Binder variants against a group 1 truncated hemoglobin

One tyrosine stands out in the target's largely nonpolar binding site, offering a hydrogen bond to a threonine of the binder. The target is a group 1 truncated hemoglobin from Actinomycetes, and its partner is a 69-residue minibinder. All structures and changes in binding described here are computer predictions, not laboratory observations.

Target sequence: MASDYERIGGGPAVSAVVDEFYQRLTADDQVSHYFQDVSLPTLKRHQVLMITTILGGPNQYDGRPLDEAHRPLGITEPDYQRVGSHLMSTLQDAGVPDDIQGRVGEALGQVRGSIVTSPS

Starting binder sequence: NEELARRRREREREFRRMQMSLMRMARRARRNLPNPGSLEAAFIFTAVLMVAQTFIYIRYVRQLKADEQ

Backbone model:
């Protein structure tokens, strides 16, 4: 049975989506400042590894519960929306079906409170 | 200097703990979906992970920069 990783297109598809996503983010003056000191190759590698693990491998982690799950990440609501918009455009250009894009948008809305450090 | 190197190692451990927490939350959330084995579920978690890890990594880099100040 093909893994979820293989079902969405494997390494080439994952790498292409990750590359396009960060290209859009770094070209956008509203959010590019977040990447000023960031090594994009390193960030992309972390991203590809995490996606591969979640989609293609068993859950190997059974250590202690992590207490920092609710830590704020220091991002504003407008910047979160802008980053999410670039992800959606990247998925659309990659040919992801519209119903899946809608579900992604809903999921991004549901986790927003865990990511955005606003309005405090 | 050695103080800076120690702080960097601490920040890296913190970053990896946040990555593991994100992966655990993503796997748990997927298991609670009506169709957890669907391709739809796989895309949803991939997208959320991409956004969340982007900001976790940015926070990590900002902490490293602040330590150098």
């Amino acid at each position: 049975m093909a893994s979820d990783y293989e079902r969405i297109g494997g390494g080439p598809a994952v790498s292409a989506v990750v590359d396009e996503f960060y290209q859009r983010l770094t070209a956008d003056d509203q959010v590019s400042h977040y990447f000023q000191d960031v090594s994009l190759p390193t960030l992309k590698r972390h991203q590809v590894l995490m996606i591969t693990t979640i989609l293609g491998g068993p859950n190997q982690y059974d250590g202690r519960p992590l207490d920092e799950a609710h830590r704020p990440l220091g991002i504003t609501e407008p910047d979160y929306q802008r980053v999410g918009s670039h992800l959606m455009s990247t998925l659309q250009d990659a040919g992801v079906p519209d119903d899946i894009q809608g579900r992604v948008g809903e999921a991004l809305g549901q986790v927003r409170g865990s990511i955005v450090t606003s309005p405090s | 200097n050695e103080e800076l190197a120690r702080r960097r190692r601490e920040r890296e451990r913190e970053f990896r703990r946040m990555q593991m927490s994100l992966m655990r939350m993503a796997r748990r959330a997927r298991r609670n979906l009506p169709n957890p084995g669907s391709l739809e579920a796989a895309f949803i978690f991939t997208a959320v992970l991409m956004v969340a890890q982007t900001f976790i990594y940015i926070r990590y880099v900002r902490q490293l920069k602040a330590d150098e100040q």

The tyrosine is target Y22, and it meets T54 on the binder's second helix, which makes most of the contacts. Each round alters the template, meaning the best design so far, beginning with the starting binder.

What does I44V do on the second helix, where isoleucine rests against target R103 and V104? Predicted affinity is about the same, so the template stays. Valine keeps both neighbors and also meets target I100, suggesting that either branched side chain suits the spot.

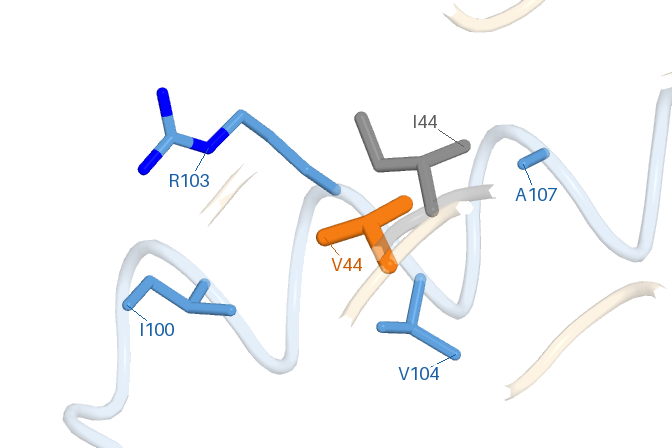
Binder I44V is shown with the old side chain in gray, the new one in orange, and target I100, R103, V104 and A107 in blue. In every panel, a dashed line is a polar contact in that particular model; the text goes by what most predictions agree on, which may be fewer bonds.

On the first helix, how does R27Q fare, given that the arginine lies against target I54? Predicted binding hardly moves. Glutamine contacts target N59 instead, and the positive charge appears dispensable.

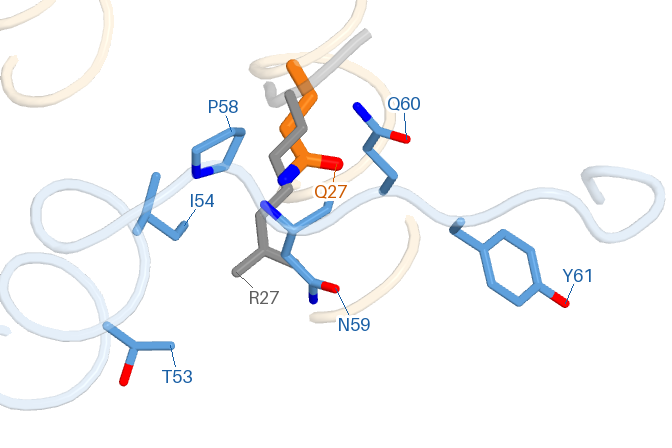
Binder R27Q is shown near target I54 and N59.

What follows when R17N replaces a first-helix arginine that forms a salt bridge with target E68? The variant is expected to bind about as well as the template. The short, neutral asparagine only grazes target L66 and A69, so this bridge probably adds little.

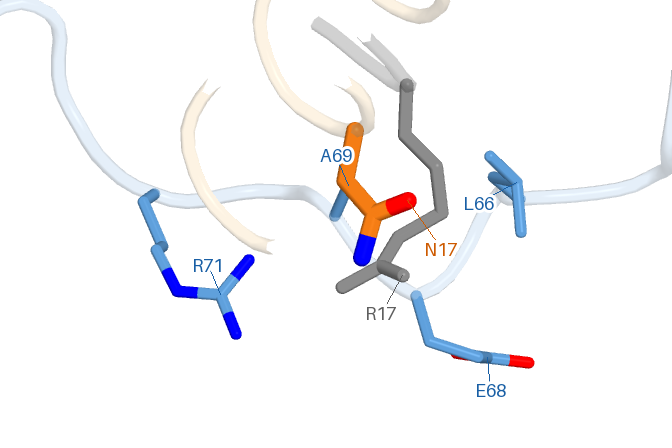
Binder R17N appears with target L66, E68 and A69.

Near the end of the second helix, what is the effect of K65S, where lysine leans on target D37 and forms a salt bridge with it? Predicted affinity is lower, and lysine stays. The variant cannot be placed reliably on the target, but serine's lack of reach and charge is a plausible cause.

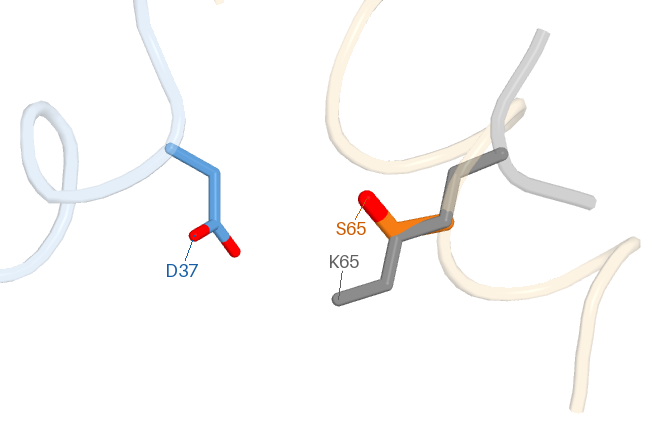
Binder K65S is shown beside target D37.

How does T46W affect the second helix, where threonine touches target I51? It leaves predicted affinity essentially unchanged. Tryptophan keeps that contact and reaches target V14, V17 and V18. Among other shifts, binder Q19 and L22 leave target M50 and binder G37 loses its hydrogen bond to target R7, so gains and losses may cancel.

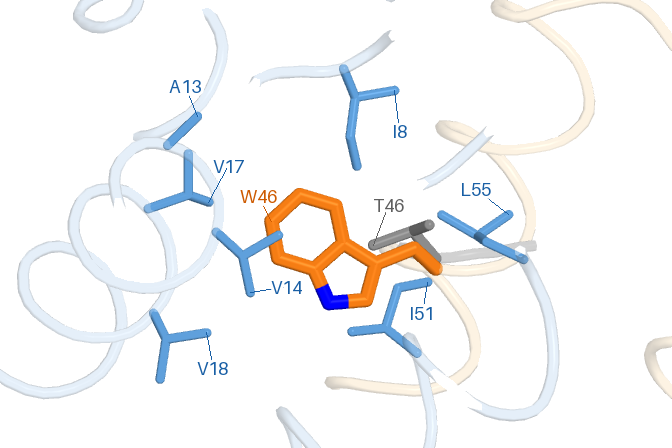
Binder T46W sits among target V14, V17, V18 and I51.

What happens when L49G removes a second-helix side chain that lies against target M50 and I54? Expected binding is much as before. Glycine only brushes target Q47 and M50. The first helix gains contacts with target R71 and S114 while binder E40 loses its salt bridge to target R103, a rearrangement that may balance out.

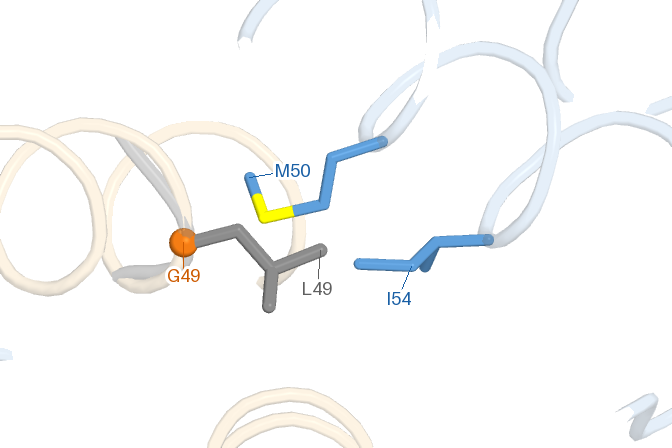
Binder L49G is shown with target M50 and I54.

And what of L49V, at that same leucine beside target M50 and I54? Predicted affinity is higher, and this variant becomes the template. Valine touches the same residues, so the contacts alone do not explain the gain. It may fit more comfortably than leucine while retaining packing that glycine gives up.

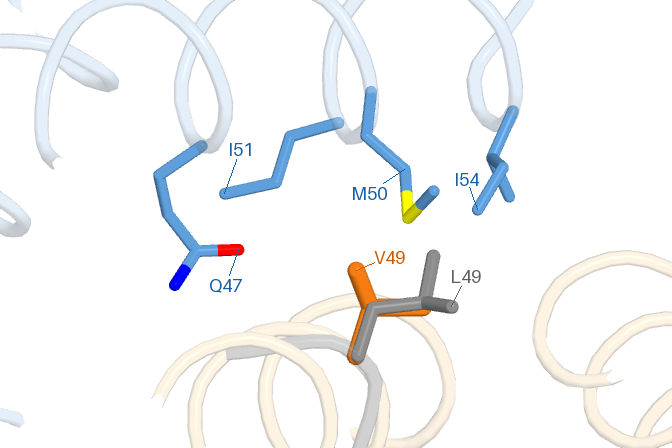
Binder L49V appears with target Q47, M50, I51 and I54.

What comes of R59V, where the second-helix arginine rests on target L73 and donates a hydrogen bond to the backbone of target P72? The variant is expected to be a weaker binder and is set aside. Its modelled position is too uncertain to interpret, though valine's side chain cannot supply that bond and may be too short for this target loop.

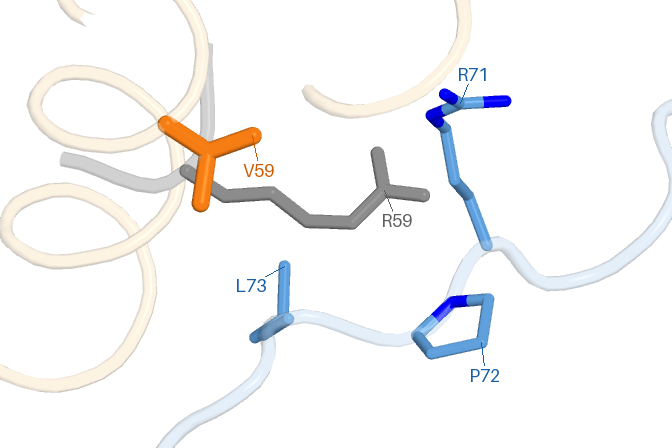
Binder R59V is shown near target R71, P72 and L73.

How does F55V fare on the second helix, where the ring nestles among target L73, I75, Y80 and V83? Predicted affinity is lower, so phenylalanine stays. Valine loses target L73 while keeping the others, and contacts shift elsewhere, including the loss of binder F15 from target H46. The smaller side chain probably underfills this hydrophobic pocket.

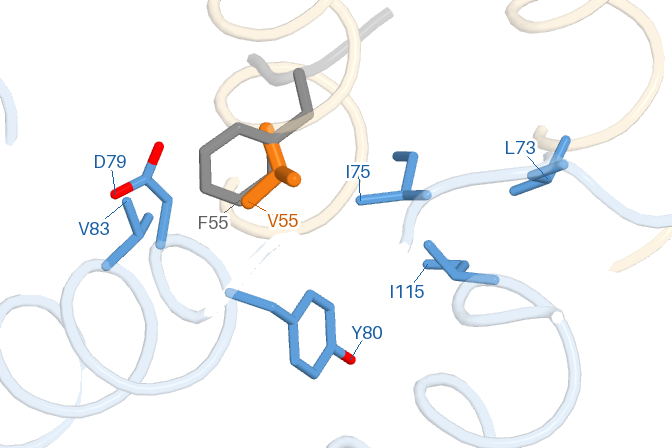
Binder F55V sits among target L73, I75, Y80 and V83.

What does R24L do to a first-helix position where arginine touches target L66? This round brings no real change in predicted affinity. Leucine settles against neighboring target P65, perhaps an even exchange. Binder E14 also loses a salt bridge to target R71, without evident net cost.

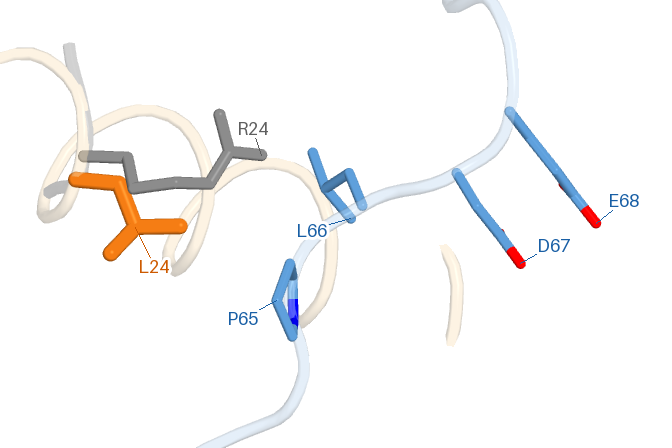
Binder R24L appears with target P65, L66, D67 and E68.

What is the result of Y57M, where the second-helix tyrosine lies against target V38, T42, L43 and H46? The variant is expected to be a much weaker binder, and tyrosine is retained. No dependable structure of the complex emerges. A likely explanation is that slender, flexible methionine cannot cover this patch as a broad, rigid ring does.

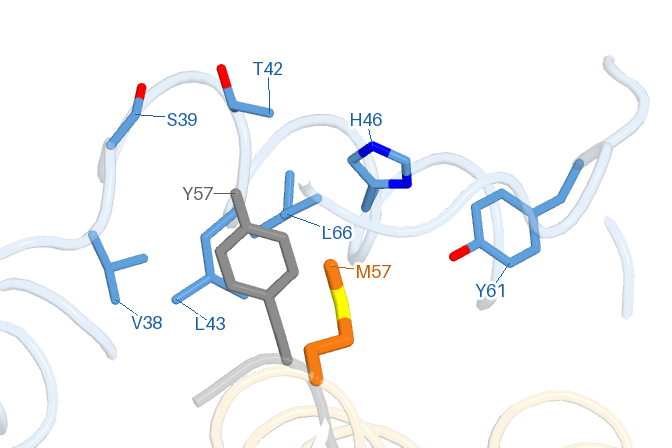
Binder Y57M is shown with target V38, T42, L43 and H46.

On the first helix, what follows from E14W, given the glutamate's salt bridge with target R71? Predicted affinity stays about level. Tryptophan rests on target L73, while binder R59 loses its hydrogen bond to target P72. New nonpolar contact may offset the lost polar ones, and the result hints that binder R59 offers more than that bond.

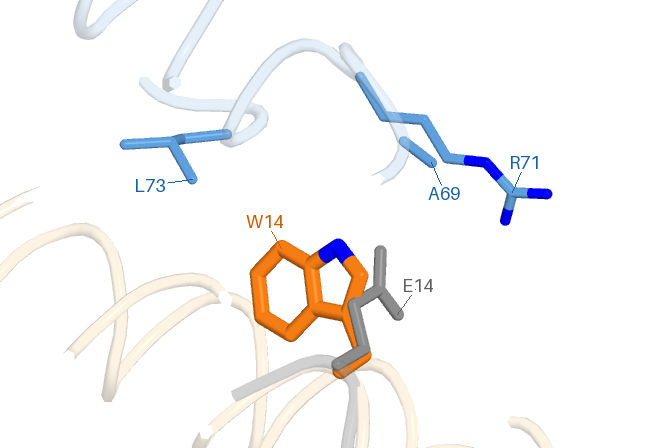
Binder E14W appears near target A69, R71 and L73.

How does F45V turn out, where the second-helix ring presses on target I54? The variant is expected to be a stronger binder and becomes the template. Valine scarcely reaches that residue, but binder M20 now meets target P65 and binder M23 meets target T53. Removing bulk may let the first helix settle more favorably.

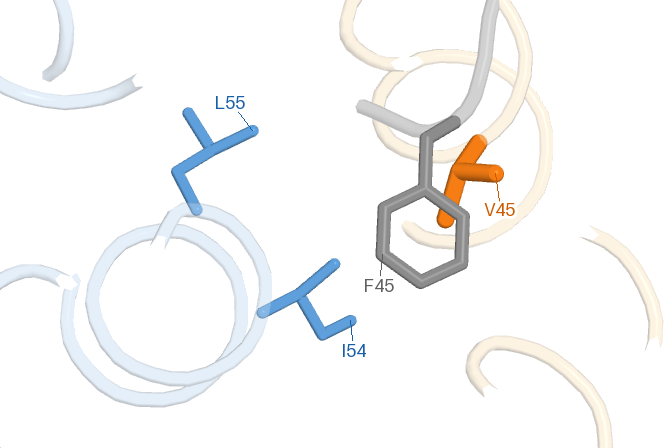
Binder F45V is shown beside target I54 and L55.

What does R17F do, now that the arginine touches target L66 and sits near the likewise positive target R71? Predicted affinity is little changed. Phenylalanine removes the like-charge pairing and contacts target L66, E68 and A69, while binder M20 leaves target P65. Since asparagine also makes little difference, this position seems permissive.

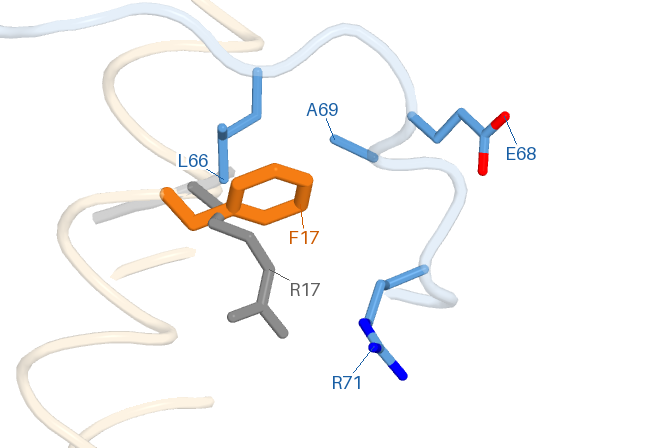
Binder R17F appears with target L66, E68, A69 and R71.

What happens when M23I and A29M come together on the first helix, where the old methionine contacts target M50, T53, I54 and Y61 and the alanine has no consistent partner? Predicted affinity is higher, and both replacements enter the template. Binder I23 keeps only target M50, binder M29 grazes target V111, and binder R17 and M20 lose contacts with a target loop. These contacts do not explain the gain, and neither replacement can be credited alone.

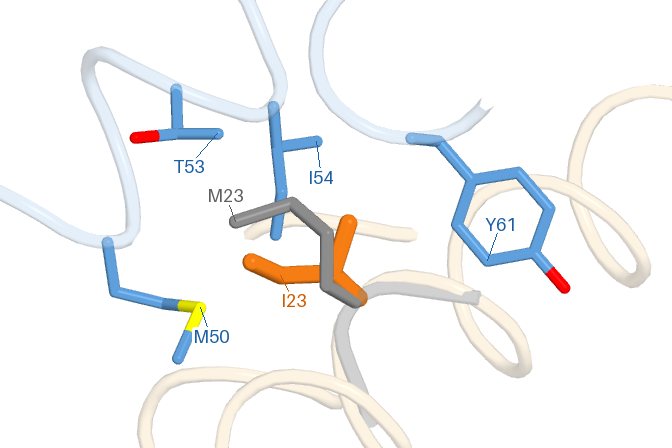
Binder M23I is shown with target M50, T53, I54 and Y61.

How does S21F fare, where the first-helix serine forms a hydrogen bond with the backbone of target A69? Expected binding is about equal to the template's. Phenylalanine finds no lasting partner, binder M20 gains target Y61, and binder E40 loses its salt bridge to target R103. Neither lost polar interaction appears essential.

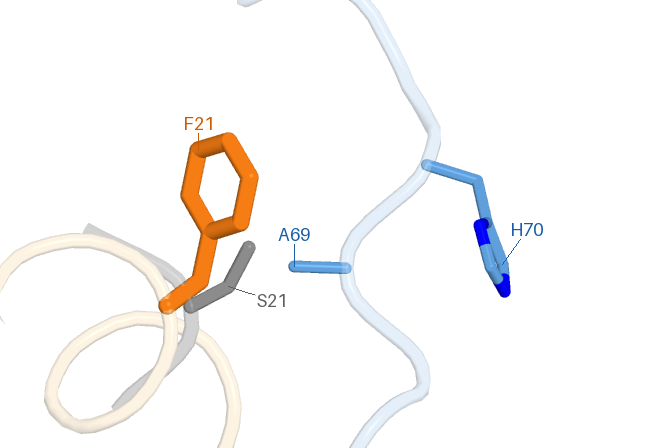
Binder S21F appears beside target A69 and H70.

What is the effect of R24M, when the arginine in this template touches target L66 and forms a salt bridge with target E68? Predicted affinity holds roughly steady, and the template stays. Methionine rests on target P65, as does binder M20. As with leucine here, one loop contact seems able to stand in for another.

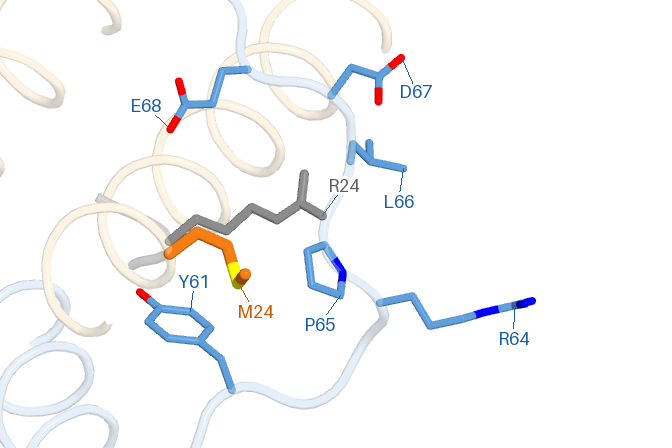
Binder R24M is shown near target P65, L66 and E68.

What comes of pairing F15I with A47L, where the first-helix phenylalanine lies on target H46 and the second-helix alanine sits against target L87 and V104? Predicted affinity is far lower, and neither replacement is kept. Binder I15 has no stable contact. Binder L47 adds target L91, but nearby binder M50 loses target V17 and I51. Crowding by leucine, loss of the ring, or both could be responsible, and this round cannot separate them.

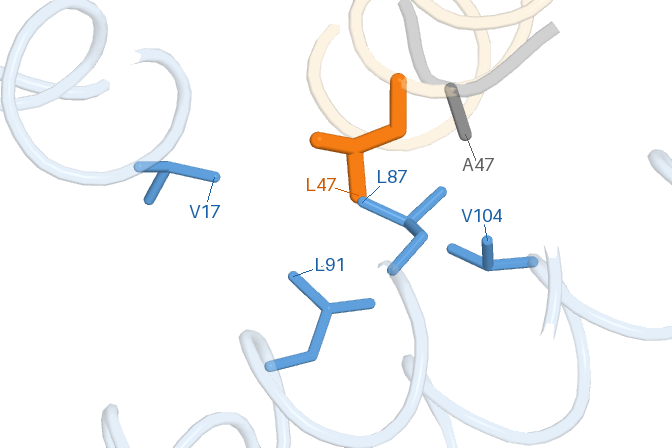
Binder A47L sits among target V17, L87, L91 and V104.

What does F43I do early in the second helix, where phenylalanine contacts target I8, V96 and I100? The result is expected to be a stronger binder and becomes the template. Isoleucine keeps target V96 and I100 but gives up target I8, while binder M20 gains target Y61. A more compact side chain may seat the binder better, although the contacts do not establish this.

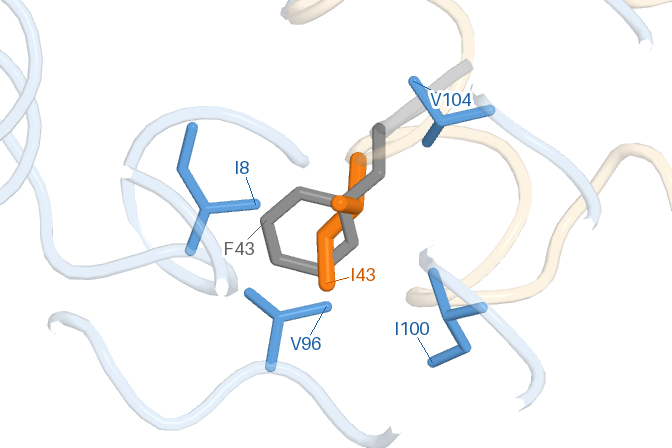
Binder F43I appears with target I8, V96, I100 and V104.

The best design overall carries M23I, A29M, F43I, F45V and L49V. Its predicted affinity is far higher than that of the starting binder, and its interface is modelled with confidence.

Final binder sequence: NEELARRRREREREFRRMQMSLIRMARRMRRNLPNPGSLEAAIIVTAVVMVAQTFIYIRYVRQLKADEQ

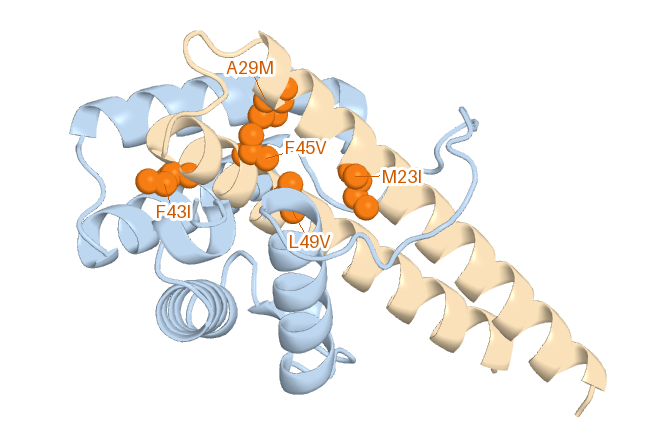
The whole final complex is shown with the target in pale blue, the binder in pale orange, and side chains that differ from the start as orange spheres.

For this target, the predictions favor a largely hydrophobic second helix with aromatic rings in particular places: binder F55 against target L73, I75 and V83, and binder Y57 against target V38, T42, L43 and H46. They also favor long, positive side chains at binder K65, paired with target D37, and binder R59, lying on target L73. Binder M50 reaches a nonpolar pocket around target V18 and F21, while binder Q53 and T54 form hydrogen bonds with the target H46 backbone and target Y22, respectively. These three binder residues look central, but no round tests them.

Elsewhere on that helix, the predictions prefer compact, branched side chains, with isoleucine at binder position 43 and valine at 45 and 49. On the first helix they favor I23 and M29 as a pair, while binder positions 14, 17, 21, 24 and 27 tolerate the replacements tried. Extra contact alone, as with tryptophan at binder position 46, need not raise predicted affinity. The changes the predictions advise against are giving up the rings at binder positions 55 and 57, putting short, neutral residues at 59 or 65, and combining loss of the ring at 15 with added bulk at 47.